# A helical minibinder against ribosomal protein bL21

The site on bL21, a protein of the bacterial large ribosomal subunit, posed a problem of mixed chemistry. Its strands presented aromatic and aliphatic side chains beside charged and hydrogen-bonding ones, so a helical binder had to cover greasy surface without stranding polar groups.

Target sequence: MFAVIKTGGKQYTVKEGDIFNVEKLEVEVGATHKFEEVLFISGDKQTAGSPFVKGASIDVEVLEHGKADRVYIFKKKRRKDYRKRQGHRQMFTKVKVVKING

Starting binder, 75 residues: EDLMDEFVEMFEKVRFRLDPEEMGIVSRFFSLMLKLQDEDLSDEERRRLEREARETMEEFKRRLKERGLYELLHQ

Predicted structure:
């Protein structure tokens, strides 16, 4: 059984027990969060949302919050002063799928 | 690799018209995407799964054409 969700402008295929990073959530570590924008669920039967599967949701546990270190994507020939202070680290929330409801 | 984005874009346009066979194809595609998220894949396994996913997407497109739904992708 798996589900496809949309959150933070991205789509994720997930199953129970999966751990993945999403755009930062305003939820404390150890708390549960519910994703309700479910595009598709597959188990014994397949259900597609229109636009989202009604009554479906994904319960996740927040494991940590963090800022991803920027992978060096500039060729270092770029001016470092052009980027000024460090403000380009993306914030993320790591979650674990506890239950797929639907 | 934009397979997921391309497929989701198509899926969102036709999802309310899919029959059970087409829903099976959709499920197969997303299942392949789930397998591709495994960090322990060898390069060969990854390439094989990507090929299967691409083939599954083409099967989905072909099915839509057979049913006259392909035009919905271009609206």
């Amino acid at each position: 059984m798996f589900a496809v969700i949309k959150t933070g402008g991205k789509q994720y295929t997930v199953k129970e027990g999966d751990i993945f990073n999403v755009e930062k959530l305003e939820v404390e570590v150890g708390a549960t969060h519910k994703f309700e924008e479910v595009l598709f669920i597959s188990g014994d039967k397949q259900t597609a949302g229109s636009p989202f599967v009604k009554g479906a949701s994904i319960d996740v546990e927040v494991l940590e919050h963090g800022k991803a270190d920027r992978v060096y994507i500039f060729k270092k020939k770029r001016r470092k002063d052009y980027r000024k202070r460090q403000g380009h680290r993306q914030m993320f929330t790591k979650v674990k799928v506890v239950k797929i409801n639907g | 690799e934009d397979l997921m984005d391309e497929f989701v874009e198509m899926f969102e346009k036709v999802r309310f018209r899919l029959d059970p066979e087409e829903m099976g194809i959709v499920s197969r595609f997303f299942s392949l995407m789930l397998k591709l998220q495994d960090e322990d894949l060898s390069d060969e396994e990854r390439r094989r799964l990507e090929r299967e996913a691409r083939e599954t997407m083409e099967e989905f497109k072909r099915r839509l054409k057979e049913r006259g739904l392909y035009e919905l992708l271009h609206q």

The starting binder met the site mainly through its first two helices and the loop between them. Each design was compared with the template, the best sequence up to that point, and every mutation was in the binder. Nothing was measured in the laboratory; structures and outcomes alike came from a predictive model.

## Methionine in place of Phe11

This first-helix mutation was predicted to be harmful. Phe11 had rested against target Leu39, Phe40 and Ala48, whereas the variant could not be placed reliably. A flexible thioether probably filled that hydrophobic patch less well than a flat ring.

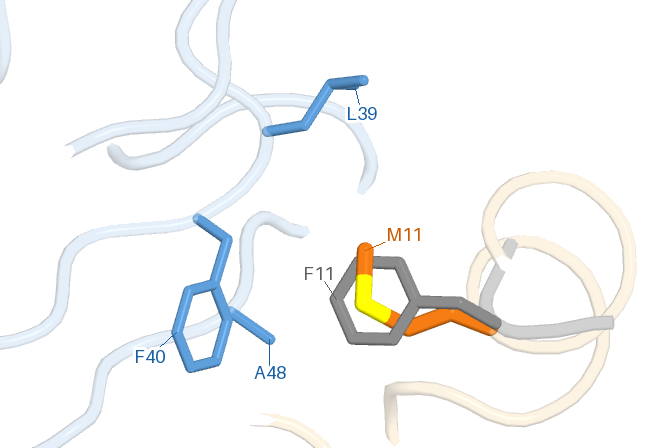
Methionine in place of Phe11 near target Leu39, Phe40 and Ala48, with the old side chain gray, the new one orange and target residues blue. Only one of the repeated predictions is pictured each time, with dashes for its possible hydrogen bonds; the text follows the consensus of the predictions, so the two can differ.

## Alanine in place of Val8, glutamine in place of Glu12, threonine in place of Ser27

The calculation disfavored this trio and left its docking uncertain. In the template, Val8 touched target Gln11, Glu12 formed a salt bridge with target Lys6, and second-helix Ser27 hydrogen-bonded to target Ser42. Losing the charge was one plausible cost, but no mutation was isolated.

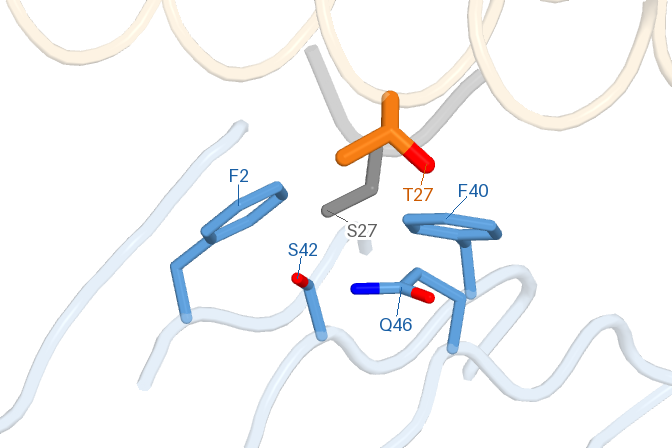
Threonine in place of Ser27, with target Phe2, Phe40, Ser42 and Gln46.

## Leucine in place of Met23

Predicted binding was essentially unchanged by this second-helix mutation. Methionine had lain across target Phe40, Gln46, Thr47 and Ala48; the shorter leucine only grazed that patch. A looser hydrophobic fit seemed tolerable, though the template kept methionine.

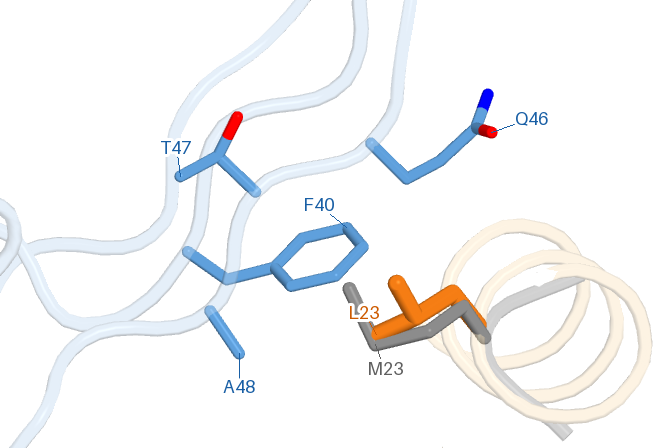
Leucine in place of Met23, with target Phe40, Gln46, Thr47 and Ala48.

## Tyrosine in place of Arg15, leucine in place of Met23, methionine in place of Phe30

This design was expected to be a weaker binder, and its position was unresolved. Loop residue Arg15 had hydrogen-bonded to the target backbone at Gly49 and Pro51, while second-helix Phe30 had nestled against target Phe2, Val4 and Phe40. Since the leucine alone was harmless, suspicion fell on the other mutations.

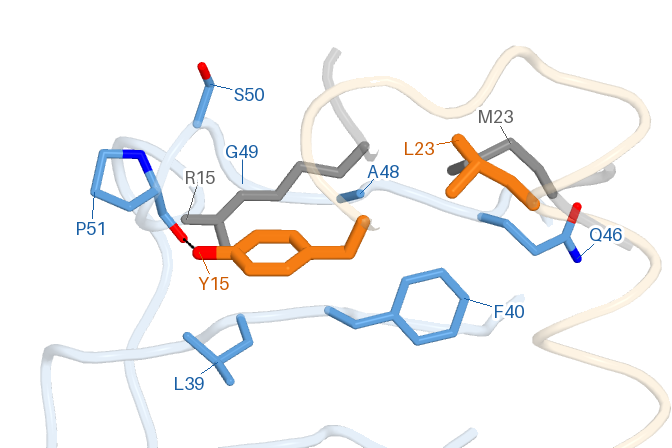
Tyrosine in place of Arg15 and leucine in place of Met23, near target Phe40, Gln46 and Ala48 to Pro51.

## Isoleucine in place of Arg15, serine in place of Met23, alanine in place of Ser27

Predicted binding was sharply reduced, and no dependable arrangement emerged. The mutations removed the groups that had hydrogen-bonded to the target's loop backbone and Ser42, along with methionine's nonpolar reach toward target Phe40. Their separate costs remained unknown.

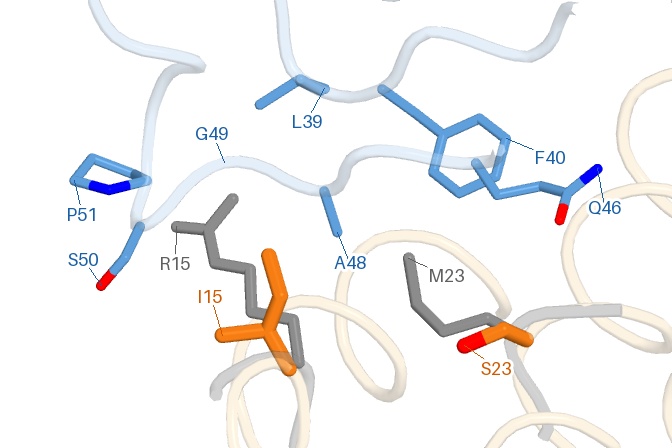
Isoleucine in place of Arg15 and serine in place of Met23, near target Phe40, Gln46 and Ala48 to Pro51.

## Histidine in place of Phe16, glutamate in place of Ser27, aspartate in place of Met33

The calculation favored this combination, which became the template. Glu27 kept serine's hydrogen bond to target Ser42 and its contacts with Phe40 and Gln46, and also reached target Phe2. Further along the second helix, Asp33 hydrogen-bonded to target Thr13, which methionine had merely brushed.

In the loop, His16 gave up a faint contact with target Ser50, and binder Met23 lost touch with target Phe40. Carboxylates suit hydroxyl partners, which may explain the gain, although credit belonged to the whole set.

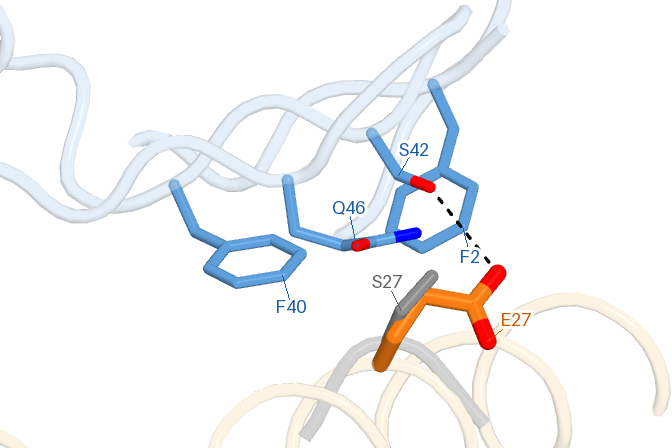
Glutamate in place of Ser27, with target Phe2, Phe40, Ser42 and Gln46.

## Lysine in place of Gln37

This second-helix mutation was predicted to be harmless, with no clear benefit. Lysine preserved glutamine's hydrogen bond to the backbone of target Thr13 and added a salt bridge to target Asp18. The ion pair perhaps only repaid the cost of shedding water, and glutamine stayed.

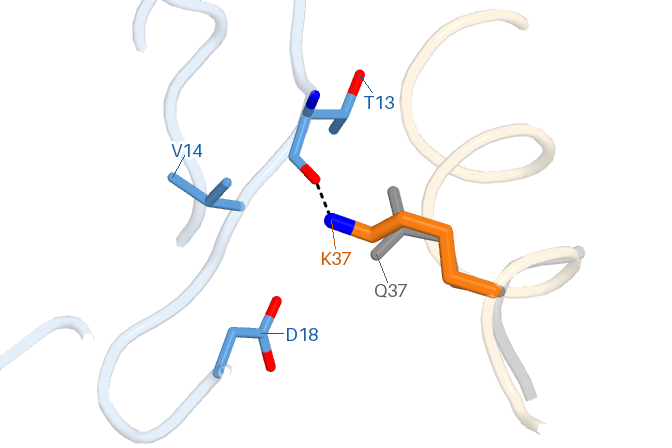
Lysine in place of Gln37, with target Thr13, Val14 and Asp18.

## Leucine in place of Val8, leucine in place of His16, asparagine in place of Phe30

A much weaker binder was expected here, and the model settled on no trustworthy complex. Val8 had touched target Gln11, and His16 had no lasting partner. The likeliest culprit was the small polar amide replacing a ring against target Phe2, Val4 and Phe40, though it was not tested alone.

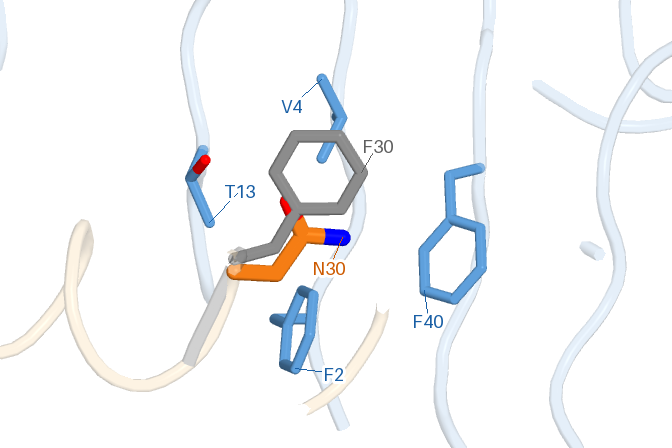
Asparagine in place of Phe30, laid onto the earlier pose beside target Phe2, Val4, Thr13 and Phe40.

## Alanine in place of Arg15

Trimming this loop residue was predicted to be helpful, and the design became the template. Arginine's hydrogen bonds to the backbone of target Gly49 and Pro51 vanished, and alanine only skimmed target Ala48 and Gly49. Meanwhile, binder Glu12 gained contact with target Leu39. A small side chain may have let the first helix settle better.

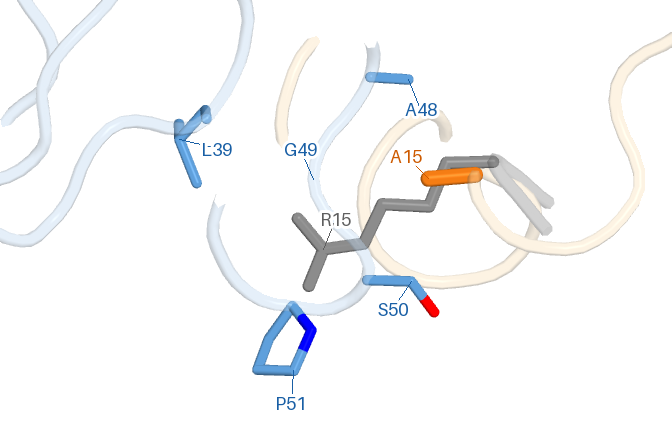
Alanine in place of Arg15, with target Leu39 and Ala48 to Pro51.

## Alanine in place of Val8, asparagine in place of Met23, methionine in place of Phe30

The calculation strongly disfavored this design and could not dock it with confidence. Val8 had met target Gln11, Met23 had covered target Gln46 to Ala48, and Phe30 had occupied the target's aromatic patch. Each replacement offered less nonpolar surface, and the losses probably accumulated.

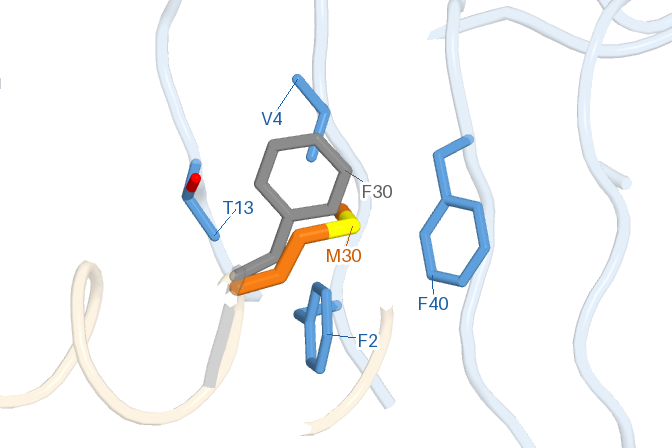
Methionine in place of Phe30, laid onto the earlier pose beside target Phe2, Val4, Thr13 and Phe40.

## Glycine in place of Leu34

Predicted binding was reduced by this second-helix mutation. Leucine had covered target Phe2, Thr13 and Val14, whereas glycine scarcely met Thr13, and binder Gln37 lost its hydrogen bond to the target backbone there. Leucine's bulk apparently steadied this end of the interface; glycine may also have loosened the helix.

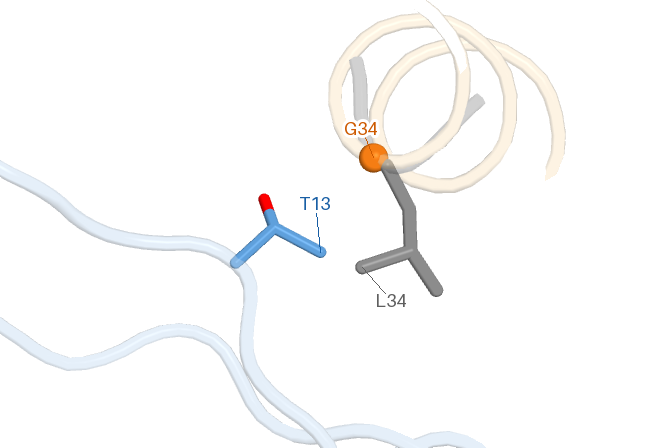
Glycine in place of Leu34 near target Thr13, with the old binder laid onto the new pose.

## Tyrosine in place of Phe11, serine in place of Glu12, arginine in place of Ser31

Together these were predicted to be harmful. Tyr11 kept the ring's contacts and added hydrogen bonds to the backbone of target Leu39 and Gly49. Second-helix Arg31 leaned on target Phe2, which serine had hardly reached, and binder Glu27 drew closer to target Ser42. However, Ser12 lost both the salt bridge to target Lys6 and the contact with Leu39, which may have outweighed those additions.

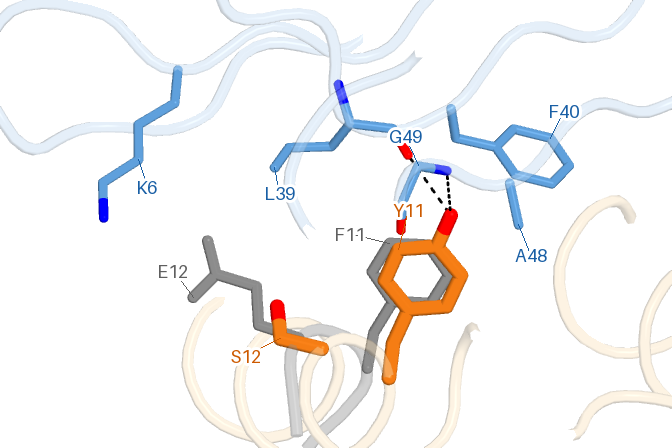
Tyrosine in place of Phe11 and serine in place of Glu12, with target Lys6, Leu39, Phe40, Ala48 and Gly49.

## Glutamine in place of Glu12, tyrosine in place of Val26, lysine in place of Glu27

Predicted binding was greatly reduced. Gln12 lost the salt bridge to target Lys6, and Lys27 lost the hydrogen bond to target Ser42. Second-helix Tyr26 touched target Phe40 as valine had, but binder Phe11 parted from target Leu39 and Phe40, and binder Met23 from target Gln46. The larger ring may have wedged the surfaces apart just as their polar links were removed.

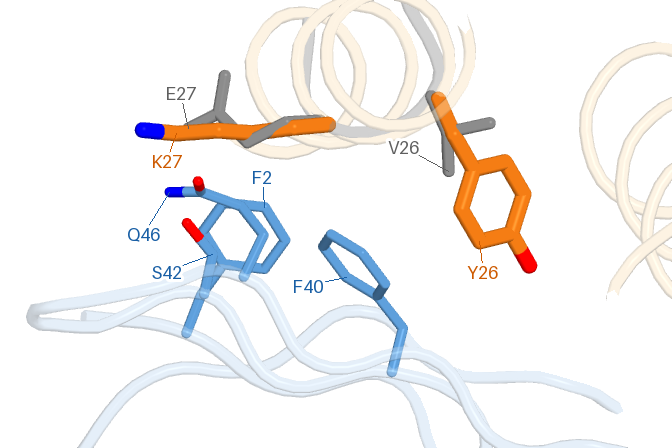
Lysine in place of Glu27 and tyrosine in place of Val26, with target Phe2, Phe40, Ser42 and Gln46.

## Tyrosine in place of Met4, isoleucine in place of Met23, leucine in place of Glu27

This set was disfavored by the calculation. First-helix Tyr4 retained methionine's contact with target Gln11 and added hydrogen bonds to target Thr13. Ile23, however, sat only loosely against methionine's patch, and Leu27 preserved glutamate's nonpolar contacts but could not hydrogen-bond to target Ser42. Those losses perhaps dominated.

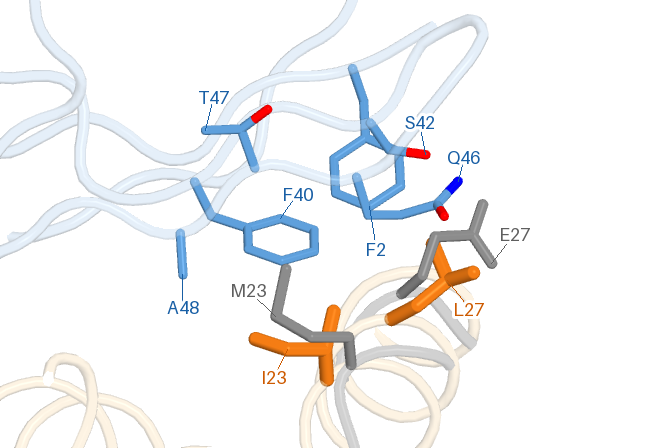
Leucine in place of Glu27 and isoleucine in place of Met23, with target Phe2, Phe40, Ser42 and Gln46 to Ala48.

## Leucine in place of Met23, methionine in place of Asp33, glutamine in place of Glu59

The result was expected to be a weaker binder. Leu23 again fitted loosely, Met33 gave up the hydrogen bond to target Thr13, and third-helix position 59 stayed clear of the target. Because the leucine had been harmless on an earlier template, the missing hydrogen bond was the more plausible cause.

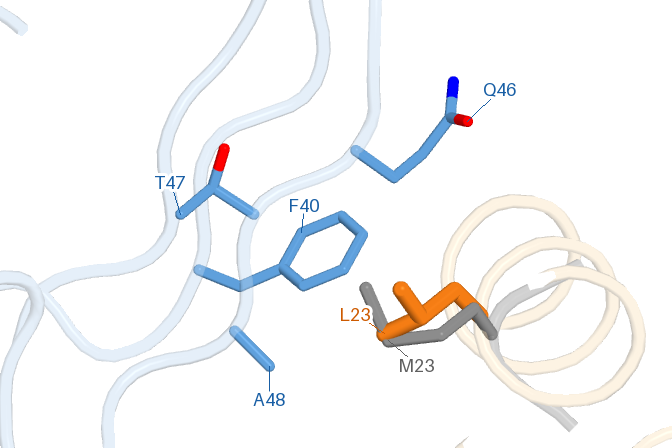
Leucine in place of Met23, with target Phe40, Gln46, Thr47 and Ala48.

## Arginine in place of Glu21, glycine in place of Asp40, alanine in place of Leu73

Predicted binding was improved, and all three mutations entered the template. They lay in the second helix, the following loop and the fourth helix, respectively. None had a persistent target contact before or after, so the contacts did not explain the gain.

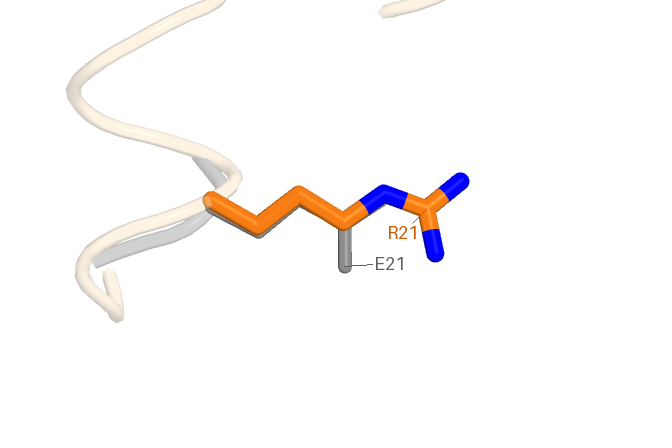
Arginine in place of Glu21, with no target residue close enough to be drawn.

## Threonine in place of Val8, tyrosine in place of Phe11, threonine in place of Leu34

These mutations were predicted to be very harmful. Thr8 still met target Gln11, and Tyr11 again added hydrogen bonds to the target backbone. Thr34 kept target Phe2 and Thr13 but lost Val14 and Lys15. That shrinkage echoed the glycine result, though placing hydroxyls at formerly nonpolar positions may also have been costly.

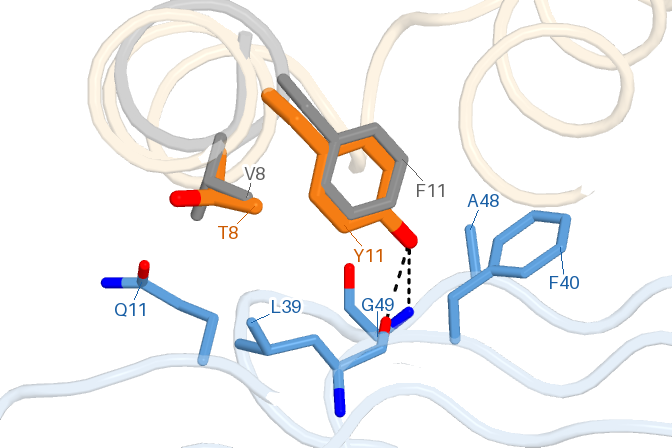
Tyrosine in place of Phe11 and threonine in place of Val8, with target Gln11, Leu39, Phe40, Ala48 and Gly49.

## Glutamine in place of Phe30

On its own, this mutation was strongly disfavored by the calculation. The ring had lain against target Phe2, Val4 and Phe40; with the amide, no credible docking remained. Since designs carrying methionine or asparagine here had also lost ground, the patch appeared to call for a large aromatic partner.

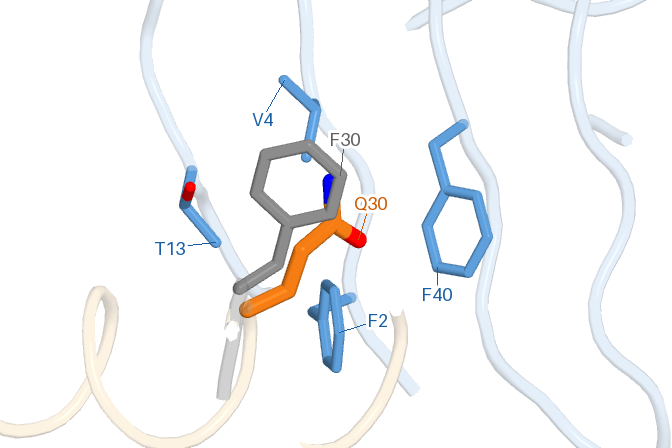
Glutamine in place of Phe30, laid onto the earlier pose beside target Phe2, Val4, Thr13 and Phe40.

## Arginine in place of Glu9

This first-helix charge reversal was predicted to be helpful and was retained. Neither side chain engaged the target steadily, so any benefit was presumably indirect.

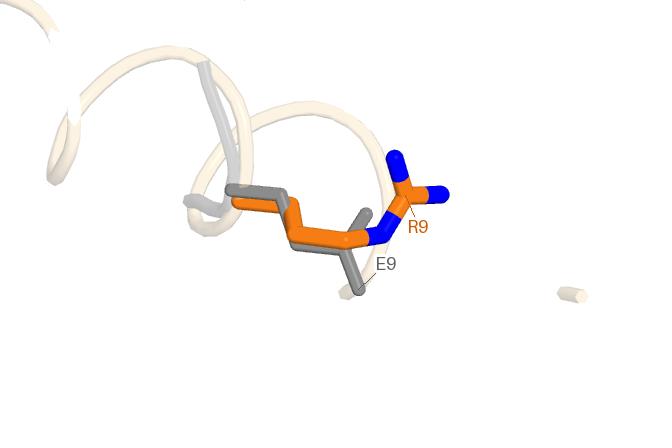
Arginine in place of Glu9, with no target residue close enough to be drawn.

## The resulting binder

That last design was the best overall, with a confidently modelled interface and predicted binding far better than at the start. It carried Arg9, Ala15, His16, Arg21, Glu27, Asp33, Gly40 and Ala73, and its Met23 again touched target Phe40.

Final sequence: EDLMDEFVRMFEKVAHRLDPREMGIVERFFSLDLKLQDEGLSDEERRRLEREARETMEEFKRRLKERGLYELAHQ

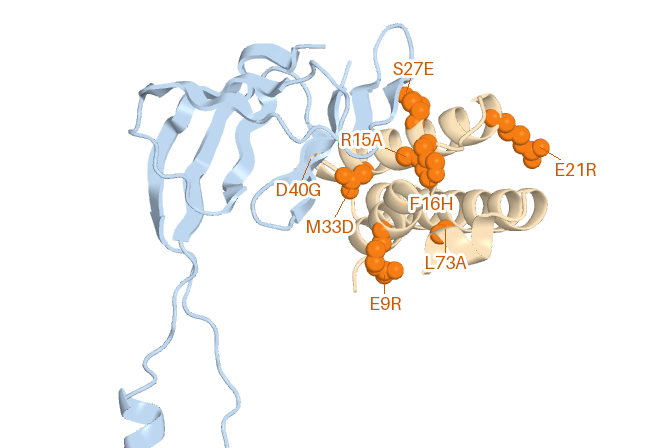
The whole final complex, with the target pale blue, the binder pale orange and side chains that differ from the start as orange spheres.

## What this target wants from a binder

The predictions favored a hydrophobic center: binder Phe30 against target Phe2, Val4 and Phe40, binder Phe11 against target Leu39, Phe40 and Ala48, and binder Leu34 over target Phe2 and Thr13 to Lys15. Single mutations supported each. Binder Met4, Val8, Met23 and Val26 completed the nonpolar surface, with leucine tolerated at 23.

Around that center, the favored designs paired binder Glu12 with target Lys6, Glu27 with target Ser42, and Asp33 with target Thr13, although the evidence came from combined mutations. Binder position 37 accepted glutamine or lysine as a donor to the target backbone, and position 15 did best with alanine.

The calculations argued against replacing either central phenylalanine, shrinking Leu34 or removing those carboxylates. Extra hydrogen bonds and salt bridges did not in themselves improve predicted binding.